# A nanobody interface with a DUF5615 protein

The target is a DUF5615 domain-containing protein from Gammaproteobacteria.

Target sequence: MKLLLDENLSPRLPALLGDLYPGSQQVEQAGLRGATDSVVWEYAKSGGYVLVSKDNDFRQRSFQYGAPPKVVWLSVGNGGTSLILRLLRASRDEIEAFVAMPEAALLILSARPSHDANQG

Starting nanobody, numbered sequentially along its chain: QVQLVESGGGLVQAGGSLRLSCAASGFTFDVWRMEWYRQAPGKEREGVARITYDGHGTRYADSVKGRFTISRDNAKNTVYLQMNSLKPEDTAVYYCNVLVLVSAGVKVYYWGQGTQVTVSA

The predicted pose of the binder on its target:
């Protein structure tokens, strides 16, 4: 399974994920710099990509239009590239199962809960 | 494997009624909220109704309040949408969905294939 990584994710991620997600691209590498969300959506659909994003736009599009494409939505707040890399690597089996299930349209990845000051 | 199968759609005259069913399998049904969405031709999917895991909390889109009732039977792993006083603008494909925690930090939304409702004038 191959990922299309949204413009707000590091363009270094496809290379760093090439062992687990061969054929992955980031939006700029696919020639889609400045493209609308609609264009990115249709590119992922027609190209057989799993669309990976941390912005709400593609989560909302998954609800509005369904799969394909399947969407992995990163609920990571201000988490950086190293967190995103770790989550995508650690969740490889869950994402594989998700892609294989026809009814599954949206997968949400969260950072591991922390004991942050806002809750205690 | 997770499956959601909608049924009960059809052609009905304005003012009529239909009852939709969504049969669920492949997950623990009675701990998750269930929702109905619909998609009219050329339009985006919109939320219609939702129901808490135990059936006691319900919420509806303004356009269907007082006409539609969501319910569930946890013994049959089924959620229902009773649609009364149907209008032509209710014409759509109706989908059920569920959000399931599949492992720590990983949630997945599943959708059924939908059932067509057509309301004639």
């Amino acid at each position: 399974m191959k990922l299309l990584l949204d413009e707000n994710l590091s363009p270094r991620l496809p290379a760093l994920l090439g062992d687990l997600y061969p054929g992955s691209q980031q939006v700029e590498q696919a020639g889609l710099r400045g493209a609308t969300d609609s264009v990115v959506w249709e590119y992922a659909k027609s190209g057989g990509y799993v669309l990976v994003s941390k912005d709400n736009d593609f989560r909302q599009r998954s609800f509005q239009y369904g799969a394909p494409p399947k969407v992995v939505w990163l609920s990571v707040g201000n988490g950086g590239t190293s967190l995103i890399l770790r989550l995508l690597r650690a969740s490889r089996d869950e994402i594989e199962a998700f892609v294989a299930m026809p009814e599954a349209a949206l997968l949400i990845l969260s950072a591991r809960p922390s004991h942050d000051a806002n809750q205690g | 494997q997770v499956q959601l199968v909608e049924s009960g759609g059809g052609l009905v005259q304005a003012g009529g009624s239909l009852r939709l069913s969504c049969a669920a399998s492949g997950f623990t049904f009675d701990v998750w909220r269930m929702e109905w969405y619909r998609q009219a031709p050329g339009k985006e999917r919109e939320g219609v109704a939702r129901i808490t895991y135990d059936g006691h909390g319900t919420r509806y889109a303004d356009s269907v309040k007082g006409r539609f009732t969501i319910s569930r039977d946890n013994a049959k792993n089924t959620v229902y949408l009773q649609m009364n006083s149907l209008k032509p603008e209710d014409t759509a494909v109706y989908y059920c969905n569920v959000l399931v925690l599949v492992s720590a930090g990983v949630k997945v939304y599943y959708w059924g294939q939908g059932t067509q409702v057509t309301v004639s004038a």

All structures and effects on binding described here come from a prediction model, not from laboratory measurement.

## The CDR3 strand

The first step changes the binder's Ser103 to Arg and Tyr109 to Asp, both in CDR3, and is predicted to be harmful. Arg103 replaces a hydrogen bond to target Glu94 with a salt bridge. Asp109, however, keeps only target Leu106 as a partner, giving up the tyrosine's contacts with Phe63 and Ile108 and its backbone bond to Ala105. A carboxylate probably suits this nonpolar patch poorly. The starting design remains the parent, the best design so far.

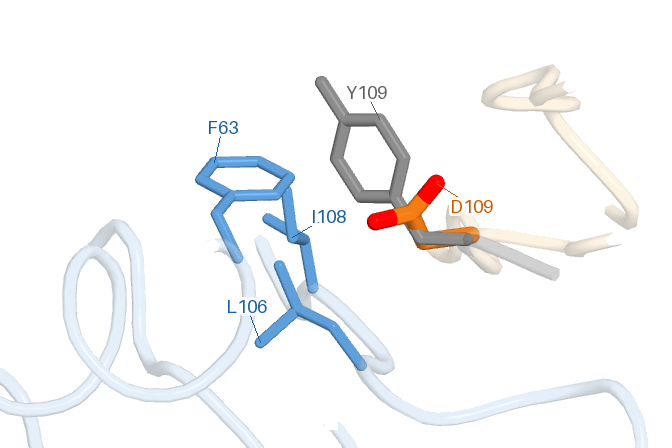
Tyr109 to Asp near target Phe63, Leu106 and Ile108, with the old side chain gray, the new one orange and target residues blue. The close-ups each come from a single predicted structure, whose polar contacts are dashed; a bond that most other predictions lack is treated as absent in the text.

Changing Val106 to Met and Val108 to Ile, also in CDR3, brings a large predicted loss. Ile108 still meets target Phe98, Ala104 and Leu107, but Met106 loses target Leu109, and the binder's Ser103 no longer hydrogen-bonds to Glu94. These sites may have little room for larger side chains. Both valines stay.

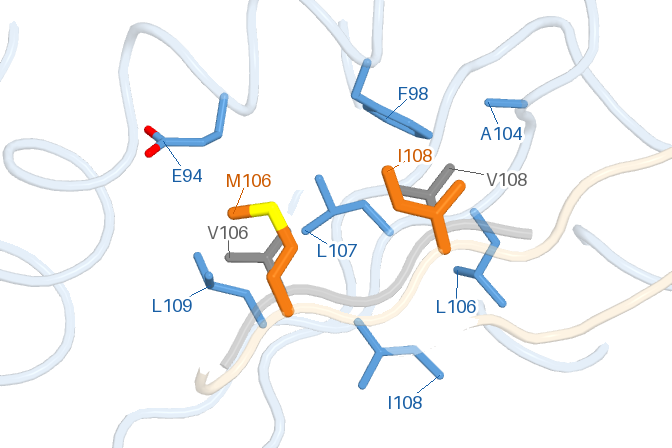
Val106 to Met and Val108 to Ile beside target Glu94, Phe98, Leu107 and Leu109.

## The margins of the interface

Leu101 to Arg with Ala104 to Ser is predicted to boost binding. Neither original CDR3 residue has a consistent partner. Arg101 now forms a salt bridge with target Asp116, and Ser104 grazes Pro113. The charge pair is the likelier source of the gain, although the changes are not tested apart. This design becomes the parent.

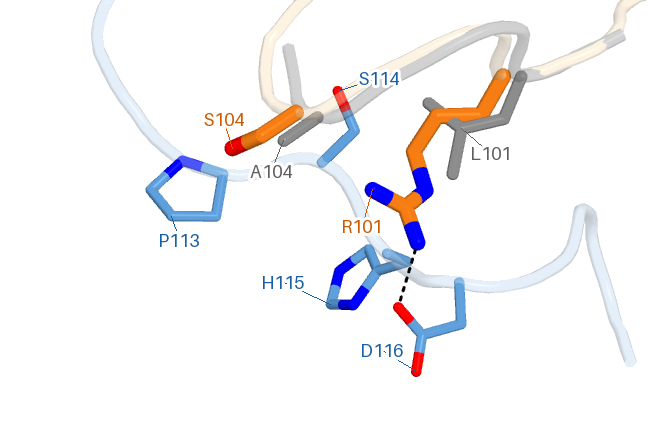
Leu101 to Arg and Ala104 to Ser near target Pro113, Ser114 and Asp116.

The next step, Thr52 to Asp in CDR2 and Leu99 to Ile in CDR3, comes out behind in the prediction. Position 52 makes no lasting contact either way. Leu99 has a hydrogen bond to target Asn118 involving the backbone, which Ile99 lacks, perhaps because a different side-chain shape shifts the local fit. Neither change is kept.

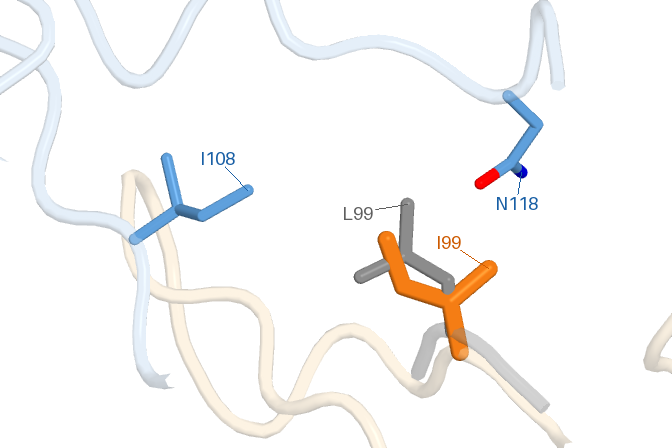
Leu99 to Ile near target Ile108 and Asn118.

With Tyr53 to Leu in CDR2 and Lys107 to Leu in CDR3, the nanobody is predicted to bind much worse. A faint touch on target Gln119 and Gly120 disappears, as does the packing of framework Glu44 against target Gln64. Position 107 keeps its backbone bond to target Ile108. These modest differences do not explain so large a loss, and the parent stands.

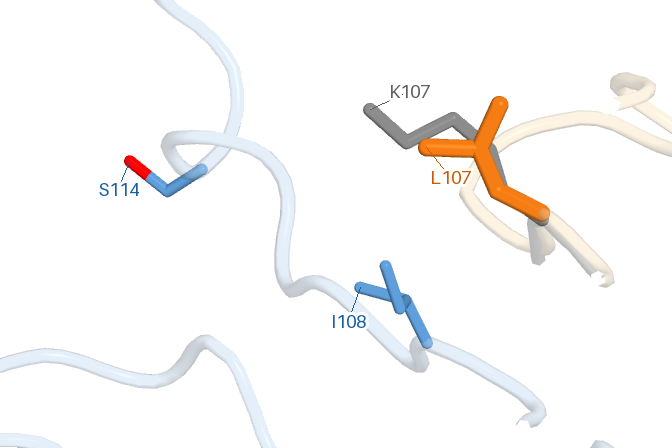
Lys107 to Leu beside target Ile108 and Ser114.

## Side chains along the paired strands

Val106 to Pro, Lys107 to Arg and Tyr109 to His together are predicted to be very harmful. The model finds no reliable placement for this nanobody. In the parent, positions 107 and 109 pair through their backbones with the target strand running from Ala105 to Ser110. Proline lacks an amide hydrogen and could distort the binder's strand, but its share of the loss is unknown. All three changes are dropped.

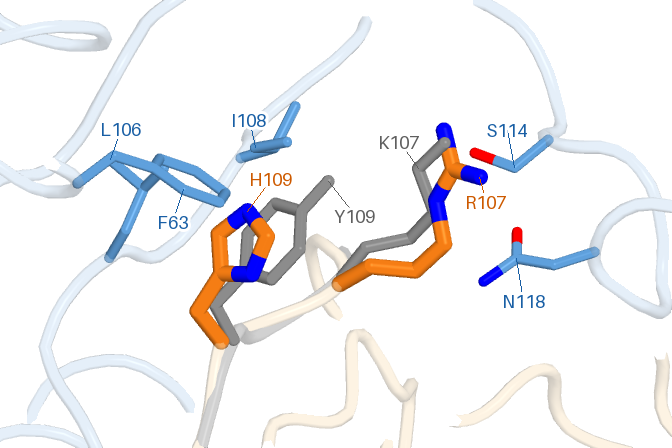
Tyr109 to His and Lys107 to Arg, laid onto the parent's pose, near target Phe63, Leu106 and Ile108.

Thr52 to Tyr with Val106 to Leu is predicted to diminish binding sharply. Again the complex is too uncertain to read. In the parent, Thr52 has no regular partner, while Val106 rests against target Glu94 and Leu107. Valine is compact and favors strand geometry, so even leucine may be a poor substitute, though the new tyrosine could also contribute. The parent is retained.

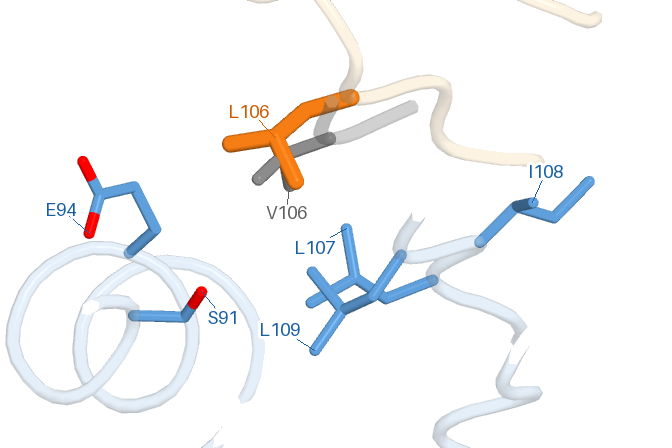
Val106 to Leu near target Glu94, Leu107 and Leu109.

Changing Ser103 to Asn, Lys107 to Glu and Tyr109 to Leu yields a predicted gain. Asn103 only brushes target Glu94, where serine made a hydrogen bond, and Glu107 preserves the backbone bond to Ile108. Leu109 gives up target Ile108 but, unlike the earlier aspartate, holds both Phe63 and Leu106 and keeps the strand pairing intact. In the framework, Glu44 gains a hydrogen bond to target Gln64 while Tyr37 leaves Phe63. An aromatic ring at 109 thus seems dispensable, although no contact clearly explains the gain. All three changes pass into the new parent.

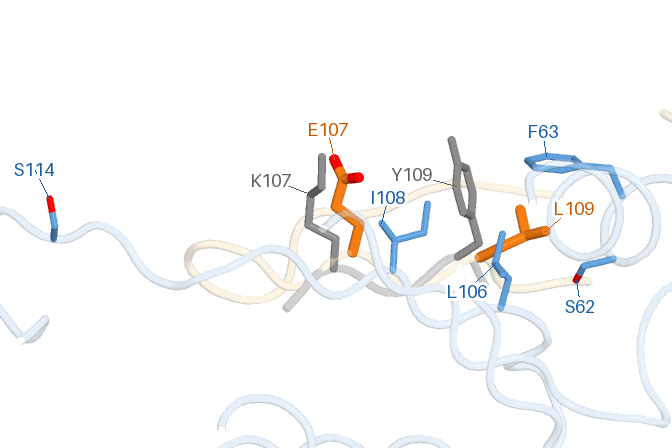
Tyr109 to Leu and Lys107 to Glu beside target Phe63, Leu106 and Ile108.

Asn97 to Val, at the base of CDR3, combined with Glu107 to Tyr comes out far behind in the prediction. No dependable complex emerges. The parent's Asn97 lies lightly against target Phe63, and Glu107 engages Ile108 through the backbone, so these contacts say little about the cause. Both changes are discarded.

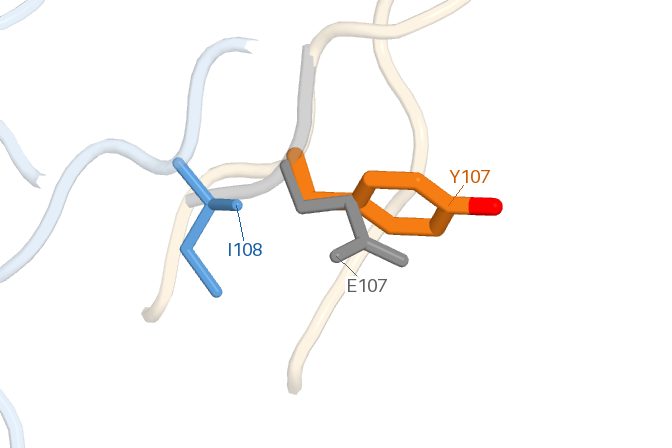
Glu107 to Tyr next to target Ile108.

A large predicted loss follows from Ser104 to Gly and Val106 to Asp. The binding mode becomes uncertain. Ser104 has no persistent partner in the parent, but Val106 lies against target Glu94, Leu107 and Leu109. Aspartate would put a negative charge beside both an acid and nonpolar side chains, and glycine may loosen the turn. The parent is unchanged.

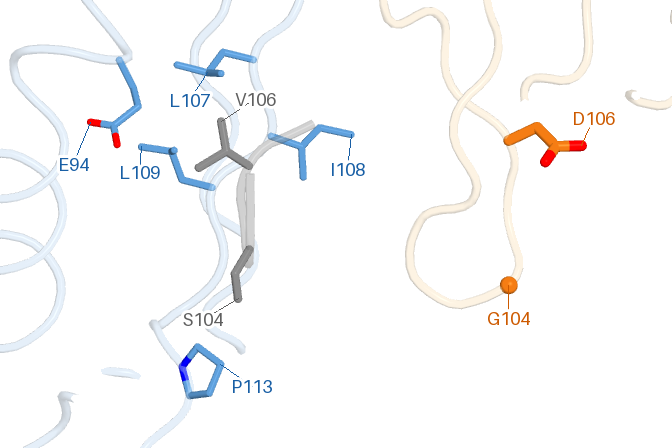
Val106 to Asp and Ser104 to Gly, overlaid on the parent's pose, near target Glu94, Leu107, Leu109 and Pro113.

Ser104 to Thr with Glu107 to Arg is predicted to be harmless, with no clear benefit. Thr104 gains a backbone-mediated hydrogen bond to target Arg112, and Arg107 adds packing against Ile108, while the binder's Val108 loses target Ala104. Position 107 appears to accept either charge, which fits a role played mainly by its backbone. Neither change is carried forward.

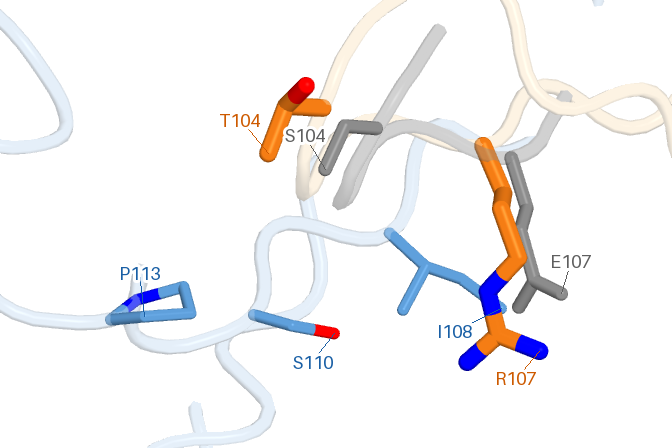
Glu107 to Arg and Ser104 to Thr near target Ile108, Ser110 and Pro113.

Asn97 to Ala, Val108 to Thr and Leu109 to Ile are together predicted to bind far worse than the parent. The model cannot settle on an arrangement. Threonine would bring a hydroxyl into the nonpolar site formed by target Phe98, Ala104 and Leu107, and isoleucine would reshape the contact with Phe63 and Leu106. Either could matter, as could removing Asn97, so the parent keeps all three residues.

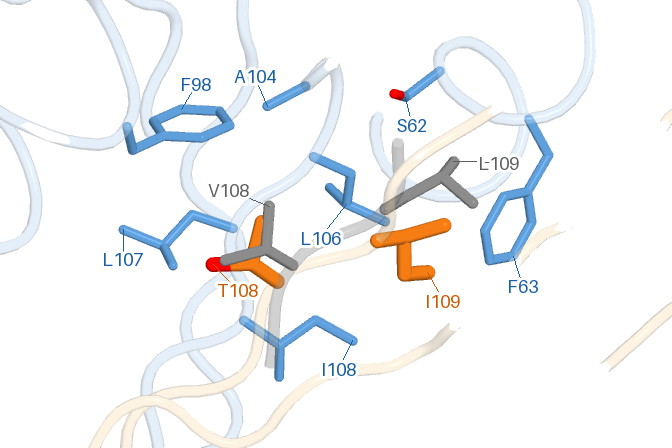
Leu109 to Ile and Val108 to Thr among target Phe63, Phe98, Leu106 and Leu107.

## The CDR3 turn and CDR2

Tyr53 to Lys with Gly105 to Phe is predicted to be helpful. Phe105, in the CDR3 turn, keeps glycine's backbone bond to target Ser110 and lays its ring against Ala111, Arg112 and Pro113. The target's tail also gains partners: Lys53 and Thr52 meet Gly120, and CDR1 residues Trp32 and Arg33 meet Gln119 and Asn118. The wider contact surface plausibly outweighs Val106 losing target Leu109, and the pair is adopted as the parent.

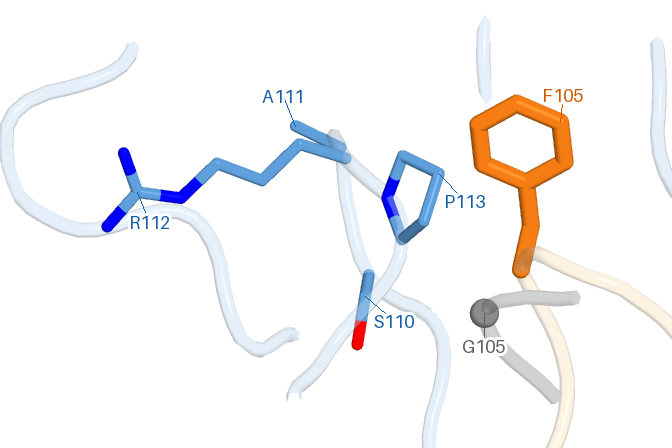
Gly105 to Phe beside target Ser110, Ala111, Arg112 and Pro113.

Thr52 to Val and Asn103 to Asp leave predicted binding about the same. Position 52 lets go of target Gly120, position 103 loses its light touch on Glu94, and packing against Asn118 and Gln119 fades. Meanwhile, the binder's Val106 and Glu107 pick up target Leu109 and Ile108. The trade may be even, or the tail contacts may count for little. The parent stays.

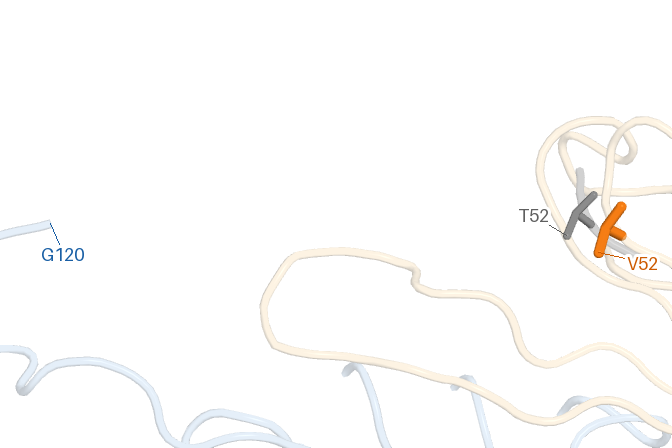
Thr52 to Val near target Gly120.

Leu99 to Gln with Phe105 to Leu is predicted to diminish binding. Both positions keep their backbone hydrogen bonds, but Gln99 no longer nestles against target Ile108 and Asn118, and Leu105 makes none of the ring's contacts with Ala111 to Pro113. The binder's Arg101 also loses a hydrogen bond to target Ser114. Lost packing is a reasonable explanation, and the changes are set aside.

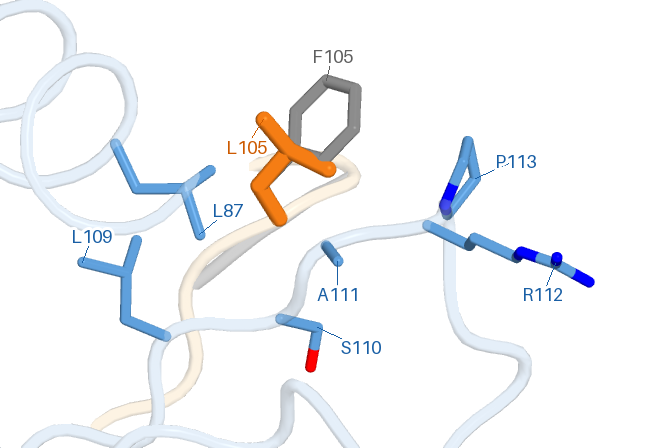
Phe105 to Leu near target Ser110, Ala111, Arg112 and Pro113.

## What the target asks of a binder

The best design is the one that introduced Lys53 and Phe105, and it also carries Arg101, Asn103, Ser104, Glu107 and Leu109. It is predicted to bind much better than the starting nanobody, with a confidently modelled interface.

Best sequence: QVQLVESGGGLVQAGGSLRLSCAASGFTFDVWRMEWYRQAPGKEREGVARITKDGHGTRYADSVKGRFTISRDNAKNTVYLQMNSLKPEDTAVYYCNVLVRVNSFVEVLYWGQGTQVTVSA

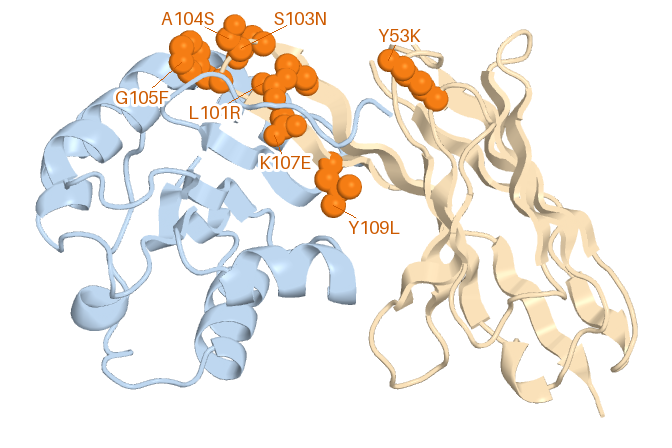
The final complex, with the target pale blue, the binder pale orange and side chains that differ from the start shown as orange spheres.

The predictions favor a CDR3 that extends the target's sheet, with binder positions 105, 107, 109 and 111 bonding to the target backbone between Glu103 and Ser110. Along this strand they favor valine at 106 and 108, facing target Leu107 and Phe98, and leucine or tyrosine at 109, against Phe63 and Leu106. Binder Tyr110 and Trp111 cover target Met101 and Phe63, while framework Glu44 and Arg45 hold Gln64.

Around this core, the favored designs have an aromatic ring at 105 against target Ala111 to Pro113, leucine at 99, lysine at 53 by the target's tail, and arginine at 101, which in the best design hydrogen-bonds to Ser114 instead of pairing with Asp116. Small polar residues suit 103 and 104. Position 107 accepts either charge, though Glu107 ends up close to the like charge of target Asp116.

The predictions argue against replacing either valine or Asn97, against aspartate, histidine or isoleucine at 109, and against leucine or tyrosine at 107. Because every step combines changes, these preferences are inferences rather than effects isolated for single residues.